A helical minibinder against a DUF4160 protein

The starting design is a 92-residue minibinder that lays three helices against a DUF4160 domain-containing protein from Bacillales. All structures and changes in binding described here are computed, and none has been measured in the lab.

Target sequence: MPKISEFGGISIYLYYNDHDPPHFHVIYSELRTRIEIMTGEYLREDKPLPRTKEKDVIMWLDIHKGDMIKAWYECRCKEAPRKIPPLY

Starting binder: GEEEEEEEIQREILRLLRSDDADPRDFARAAERRFRLRLRRQRRRRRRYSRRRIRRYRDDLMAFFFAEHGYAYEFRGGNFTFFFRRRRRRHQ

Computed backbone of the complex, before any changes:
């Protein structure tokens, strides 16, 4: 699974064989969670990040939502997804 | 089959997302094709997602695309009605 970005101990990943809705995977320490690209909401029953890290991820997503959508479709089309600049 | 159809639709969506001058009507048609395909596959495989959730994703993607390209749009009765406006803002 390709890593799309990394900042502040947060790693952002996409999968080639994921399902709708379009979402990305966040790893922070031992926590693994999934966030819907279009809304910034966690997928059903996923655990939230710590508040400060959640704010970072949402800010990053809002800046780069267009590139995230493109990267998600790049994965659907079996292409290597673009990397996205870190928040910091 | 449906797998090949989905790949074709997704490649078209990606092409349009990558284009700086894509016609939003082409994007709307591609997004609608994908929505209909997802509904067909959902019906065939027992419901994994609600129809409302699948529709919401389509609507959010469309709203994002049109806002990104400076187009006005209207959502009515579960369908997009699209408006094009002249670009009013050029240089500040």
């Amino acid at each position: 699974m390709p890593k799309i970005s990394e900042f502040g101990g947060i790693s952002i990943y996409l999968y080639y064989n994921d399902h709708d809705p379009p979402h990305f995977h966040v790893i922070y320490s031992e926590l693994r969670t999934r966030i819907e690209i279009m809304t910034g909401e966690y997928l059903r029953e996923d655990k939230p990040l710590p508040r400060t890290k959640e704010k970072d991820v949402i800010m990053w997503l809002d800046i780069h939502k267009g590139d995230m959508i493109k990267a998600w479709y790049e994965c659907r089309c079996k292409e290597a997804p673009r990397k996205i600049p870190p928040l910091y | 089959g449906e797998e090949e159809e989905e790949e074709e639709i997704q490649r078209e969506i990606l092409r349009l997302l990558r284009s700086d001058d894509a016609d939003p009507r082409d994007f709307a048609r591609a997004a609608e094709r994908r929505f209909r395909l997802r509904l067909r596959r959902q019906r065939r495989r027992r419901r994994r997602y609600s129809r409302r959730r699948i529709r919401r994703y389509r609507d959010d993607l469309m709203a994002f695309f049109f806002a990104e390209h400076g187009y006005a749009y209207e959502f009515r009765g579960g369908n997009f009605t699209f408006f094009f406006r002249r670009r009013r803002r050029r240089h500040q």

The binder's first helix runs along a helical stretch of the target. Its Gln10, Ile13, Leu14 and Leu17 gather around target Tyr73, while Glu7 and Arg18 form salt bridges on either side. From the second helix, Arg34 and Arg38 pair with target Asp20 in a loop. The third helix brings Tyr57, Asp60, Leu61 and Phe64 onto a patch that includes target Met38 and Ile69. Each variant is compared with the parent sequence, meaning the best design up to that point.

1. Next to the parent sequence, the L17E variant is predicted to bind far worse. Leu17 lies against target Ile69 and Tyr73, and with glutamate there the complex has no reliable placement. A carboxylate is costly to strip of water, which probably makes it a poor occupant of this hydrophobic site.

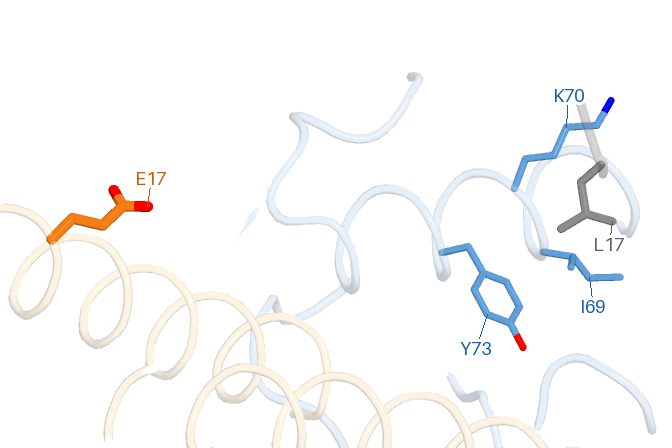
L17E, overlaid on the parent's pose near target Ile69, Lys70 and Tyr73, with the old side chain gray, the new one orange and target residues blue. Dashes in these pictures mark polar contacts in a single prediction; the text goes by what most predictions agree on, which may be fewer bonds.

2. With L17V, the binder falls far short of the parent in predicted binding. Valine touches target Lys70 in place of Ile69 and Tyr73, and binder Tyr57 leaves target Met38 for Asp20 and Pro21. Hydrophobicity alone is evidently insufficient: the shorter, beta-branched side chain seems unable to reach where leucine does.

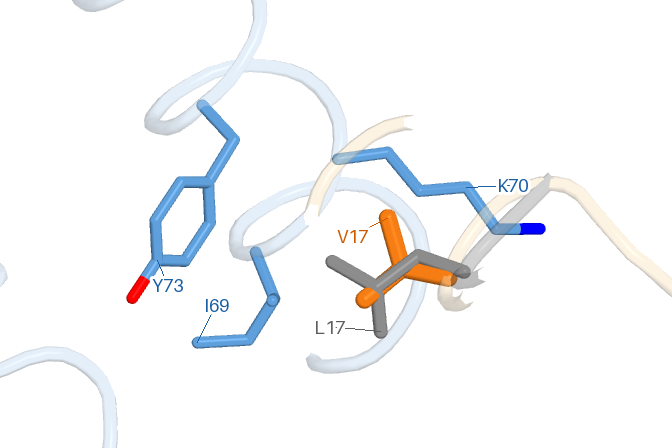
L17V beside target Ile69, Lys70 and Tyr73.

3. The F83T variant's engagement with the target likely remains steady. Position 83 is on the binder's second strand, where neither side chain makes a lasting target contact. Binder Arg34 slips off target Trp72 at no apparent cost, and the parent stays.

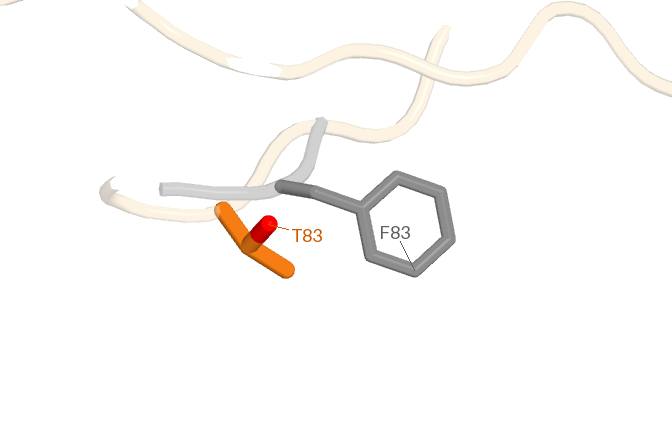
The site of F83T, with no target residue close enough to show.

4. For L14Y+R34H+Y57K, predicted binding worsens sharply, and no dependable pose emerges. In the parent, Leu14 fits against target Tyr73, Glu74 and Cys77, Arg34 pairs with Asp20, and Tyr57 hydrogen bonds to Tyr73 while covering Pro22 and Met38. Tyrosine may be too large for position 14, but with all three helices altered the cause cannot be assigned.

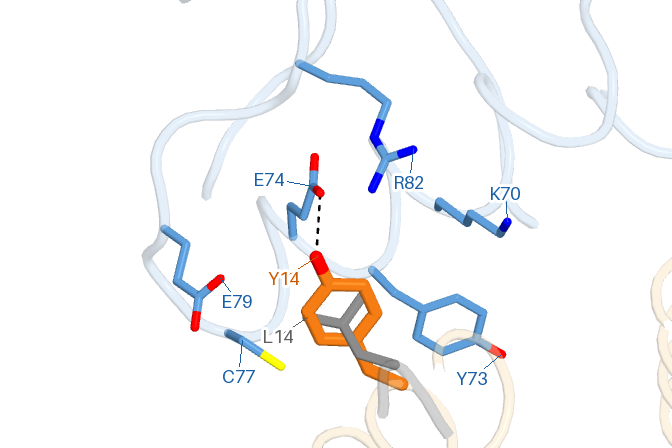
L14Y among target Tyr73, Glu74, Cys77 and their neighbors.

5. Compared with the parent, I13W+L14W+L17V is expected to bind much more weakly. All three original residues touch target Tyr73, and the variant cannot be placed with confidence. L17V is already very damaging alone, so the tryptophans may add crowding but need not be invoked to explain the loss.

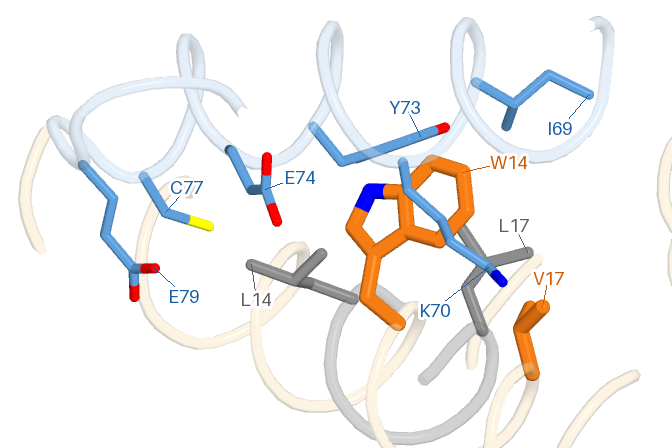
L14W and L17V, overlaid on the parent's pose near target Ile69, Tyr73, Glu74 and Cys77.

6. The Q10E+L14V+R34Y binder underperforms the parent by a wide margin in the prediction, with no settled binding mode. Gln10, which rests on target Tyr73 and Arg76, acquires a charge, Leu14 is shortened, and Arg34 can no longer form its salt bridge to target Asp20. Looser packing around Tyr73 is a plausible cause, though no mutation is isolated.

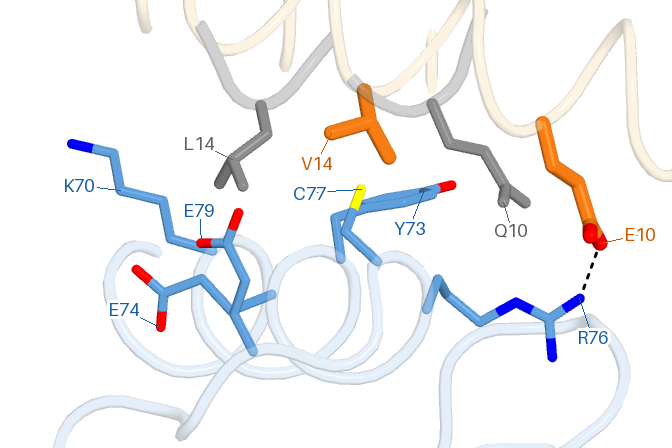
L14V and Q10E near target Tyr73, Glu74, Arg76 and Cys77.

7. With Y57H, the hold on the target is likely unchanged. Histidine gives up target Met38 but keeps the Pro22 contact and the hydrogen bond to Tyr73, so a smaller polar ring appears adequate here. Binder Leu17 also loses touch with target Ile69, which suggests that this particular contact is dispensable. The mutation is not carried forward.

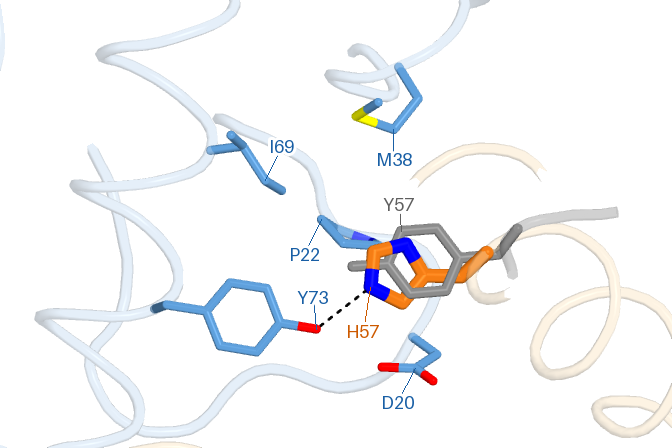
Y57H with target Pro22, Met38 and Tyr73.

8. The consequence of E7T+L17I+D60T is a plain drop in predicted binding. Thr7 loses the salt bridge that Glu7 makes to target Lys78, while Thr60 still touches Met38. Ile17, like valine earlier, meets target Lys70 instead of Ile69 and Tyr73. Beta branching may suit this position poorly, although the other mutations could contribute.

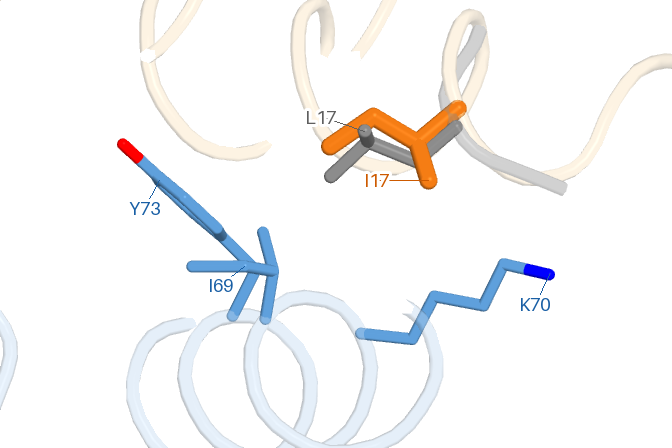
L17I next to target Ile69, Lys70 and Tyr73.

9. Against the parent, L17Y+Y49N+F64Y is modelled as a far poorer binder, with no credible pose. Besides enlarging position 17, it removes a loop tyrosine that touches target His19 and hydrogen bonds to the Asp20 backbone. It also adds a hydroxyl to Phe64, which lies over target Met38, Lys65, Gly66 and Ile69, where there may be little room. Any of these could be responsible.

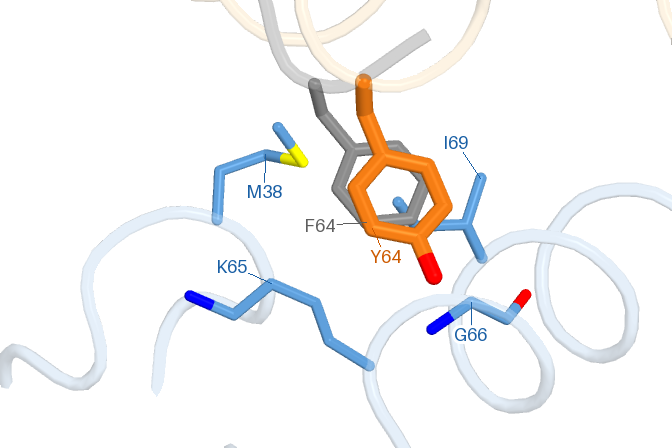
F64Y over target Met38, Lys65, Gly66 and Ile69.

10. Carrying R34F, the binder is predicted to perform like the parent. Arginine's salt bridge to target Asp20 and its packing on Trp72 give way to a ring that only grazes Asp20 and Tyr73. Those interactions seem to contribute little, perhaps because binder Arg38 also serves Asp20. The parent is retained.

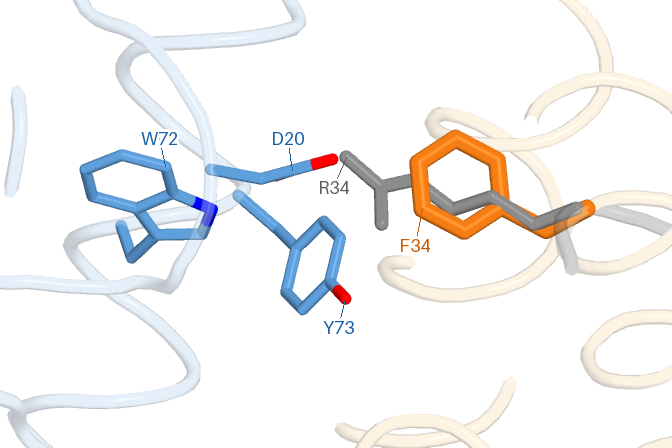
R34F near target Asp20, Trp72 and Tyr73.

11. The I13Y variant's engagement with the target likely fades severely. Ile13 sits against target Tyr73, and this mutation alone leaves the complex without a trustworthy pose. The simplest reading is that a large aromatic ring does not fit where the compact aliphatic side chain does.

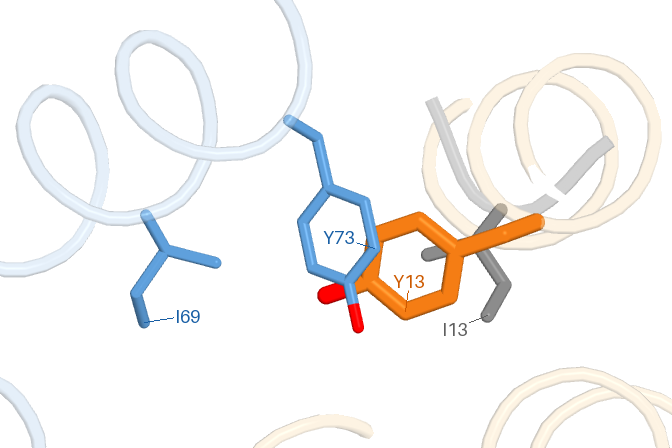
I13Y, overlaid on the parent's pose by target Ile69 and Tyr73.

12. For R53E, on the third helix, predicted binding improves. Neither arginine nor glutamate holds a steady target contact, so direct contacts do not explain the gain. Target Arg44 is nearby, however, and reversing the charge may ease repulsion in this arginine-rich part of the binder. Binder Tyr57 also shifts from target Pro22 to Asp20 and Pro21. R53E is carried forward in the new parent sequence.

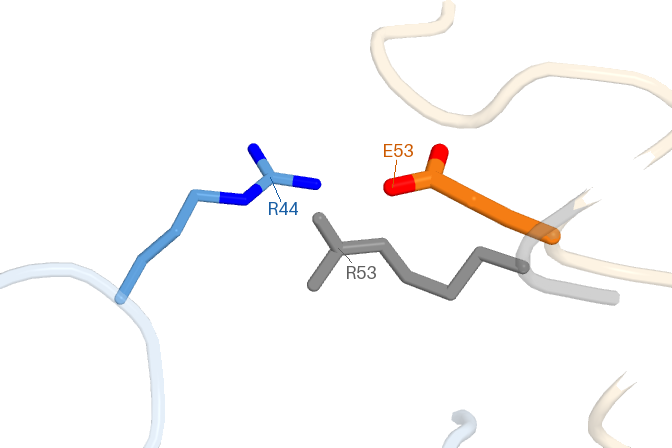
R53E and target Arg44.

13. Next to this new parent, R11Q+L14F+D60M is predicted to bind far worse and finds no convincing pose. Arg11 packs against target Cys77 and hydrogen bonds to its backbone, a reach that glutamine may lack. Leu14 again becomes a bulky ring. Replacing Asp60 removes a negative charge close to target Glu36, but any benefit from that is hidden in the combination.

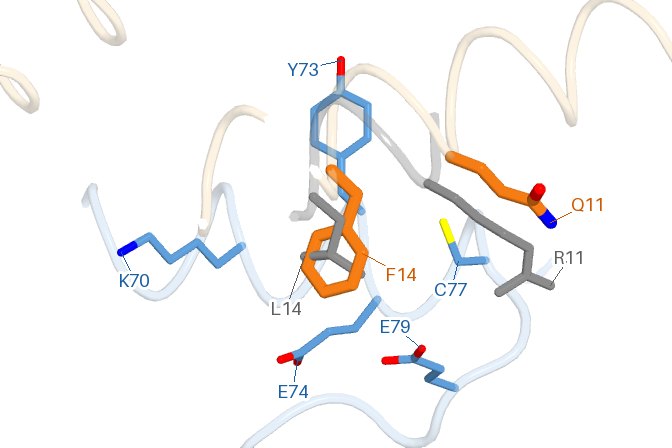
L14F and R11Q near target Tyr73, Glu74, Cys77 and Glu79.

14. With Q10I+L14P+Y49V, the binder trails the parent badly in predicted binding, and its placement becomes uncertain. Valine cannot make Tyr49's side-chain hydrogen bond to the target Asp20 backbone, and isoleucine changes the surface offered to Tyr73 and Arg76. Proline is the natural suspect, since it tends to break a helix and here falls in the middle of the contact face, but it is not tested alone.

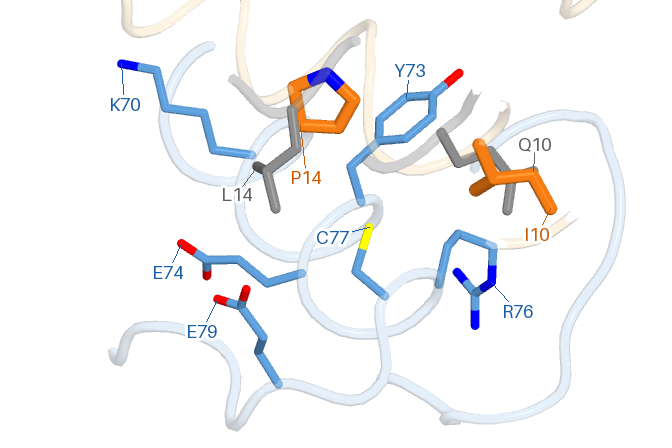
L14P and Q10I, overlaid on the parent's pose near target Tyr73, Glu74, Arg76 and Cys77.

15. The R38Y+R48L+E53W variant's grip on the target likely weakens drastically, and no reliable pose remains. Of the residues replaced, only Arg38 has a steady target contact, its salt bridge to Asp20. The variant also discards the helpful Glu53 and swaps charged side chains for largely hydrophobic ones throughout. Their separate effects are unknown.

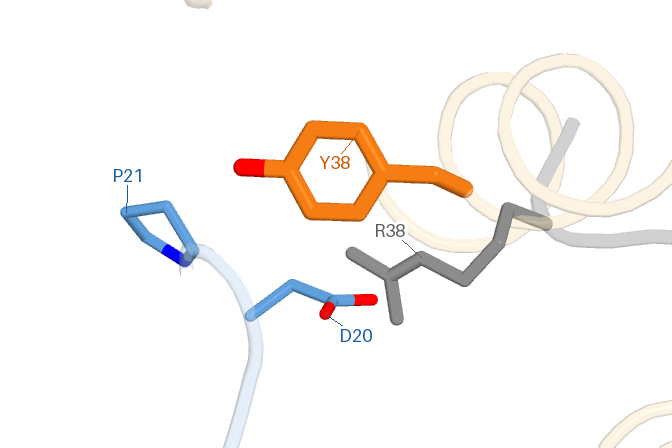
R38Y beside target Asp20 and Pro21.

16. The effect of F35L is that computed binding worsens. Neither side chain at this second-helix position steadily touches the target, and binder Arg11 even gains a salt bridge to target Glu79. The contacts do not account for the loss; Phe35 may help hold the binder's own helices in place.

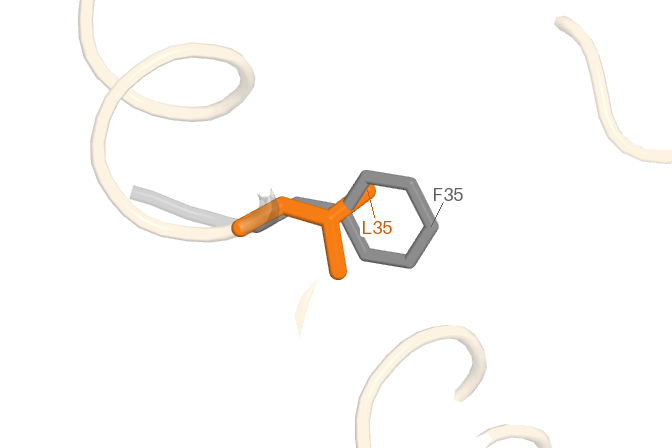
The site of F35L, with no target residue within drawing range.

17. Relative to the parent, I13F+R18V+R38Q is expected to bind far less well. Phe13 still meets target Tyr73, but binder Gln10 loses that contact, consistent with crowding by the larger ring. Val18 touches target Lys70 and forfeits arginine's salt bridges to Glu74 and Glu79. Gln38 keeps a hydrogen bond to target Asp20 without the charge pairing. Both crowding and lost electrostatics could contribute.

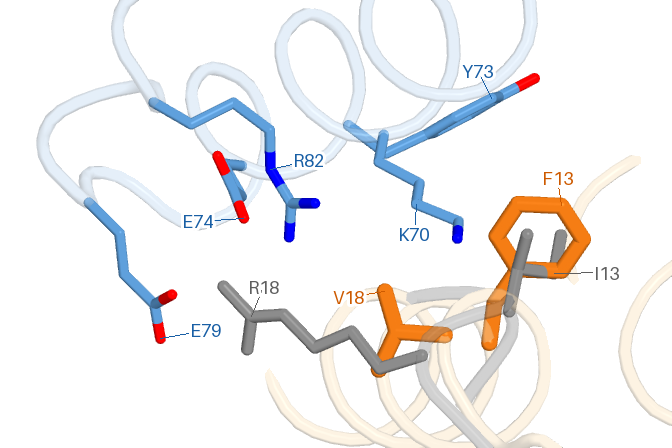
R18V and I13F near target Lys70, Tyr73, Glu74 and Glu79.

18. The R34H+Y57H+D60N binder outperforms the parent in predicted binding. His34 only brushes target Asp20, and His57 keeps Pro21 while leaving Asp20. Asn60 preserves the packing on target Met38 without placing a negative charge beside Glu36. Binder Leu17 picks up target Ile69 and Lys70, while Arg38 loses its salt bridge to Asp20 and Tyr49 its hydrogen bond. Since Y57H and a different replacement of Arg34 were neutral earlier, relief of repulsion at position 60 is an attractive explanation, but no variant isolates it. All three mutations are kept.

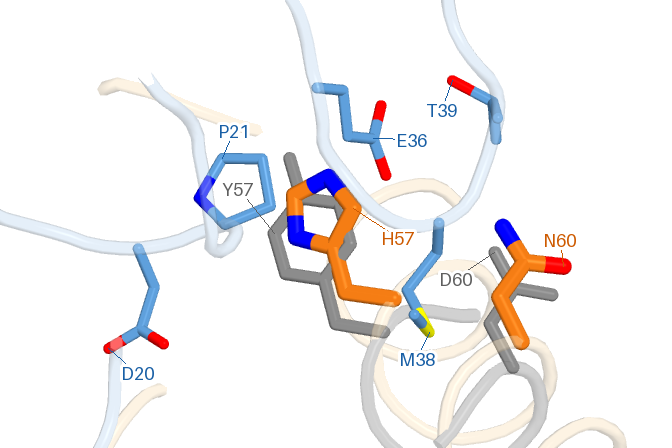
D60N and Y57H with target Asp20, Pro21, Glu36 and Met38.

The best design overall is R34H+R53E+Y57H+D60N. It is predicted to bind far better than the starting design, and its interface is modelled with confidence. In this complex, binder Glu53 does form a salt bridge with target Arg44.

Final binder: GEEEEEEEIQREILRLLRSDDADPRDFARAAERHFRLRLRRQRRRRRRYSRREIRRHRDNLMAFFFAEHGYAYEFRGGNFTFFFRRRRRRHQ

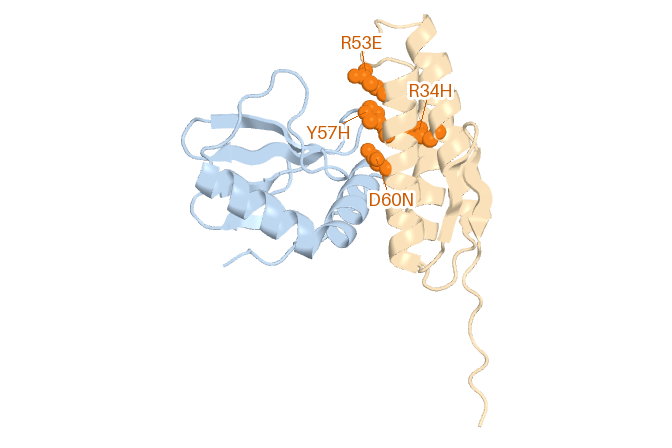
The final complex, with the target pale blue, the binder pale orange and the side chains that differ from the start as orange spheres.

The predictions favor, above all, a close aliphatic fit around target Tyr73, supplied by binder Ile13, Leu14 and Leu17 with Gln10 alongside. Single mutations argue against tyrosine at 13 and against glutamate or valine at 17. Every variant that replaces Leu14 also fares badly, though always with other mutations present. Leu61 and Phe64 extend the hydrophobic surface over target Ile69 and Met38, and Phe35 seems worth keeping despite lying off the interface.

Around that core, the favored design largely complements the target's charges: Arg18 faces target Glu74 and Glu79, Arg56 faces Glu36, and Glu53 faces Arg44. A neutral residue at 60 appears to suit the neighborhood of target Glu36, and Arg11 reaches the Cys77 backbone. Positions 34 and 57 accept histidine, and salt bridges to target Asp20 appear optional. The changes to avoid are those that add bulk, shorten a side chain or bury a charge in the packing against Tyr73; the predicted gains come from tuning the polar residues outside it.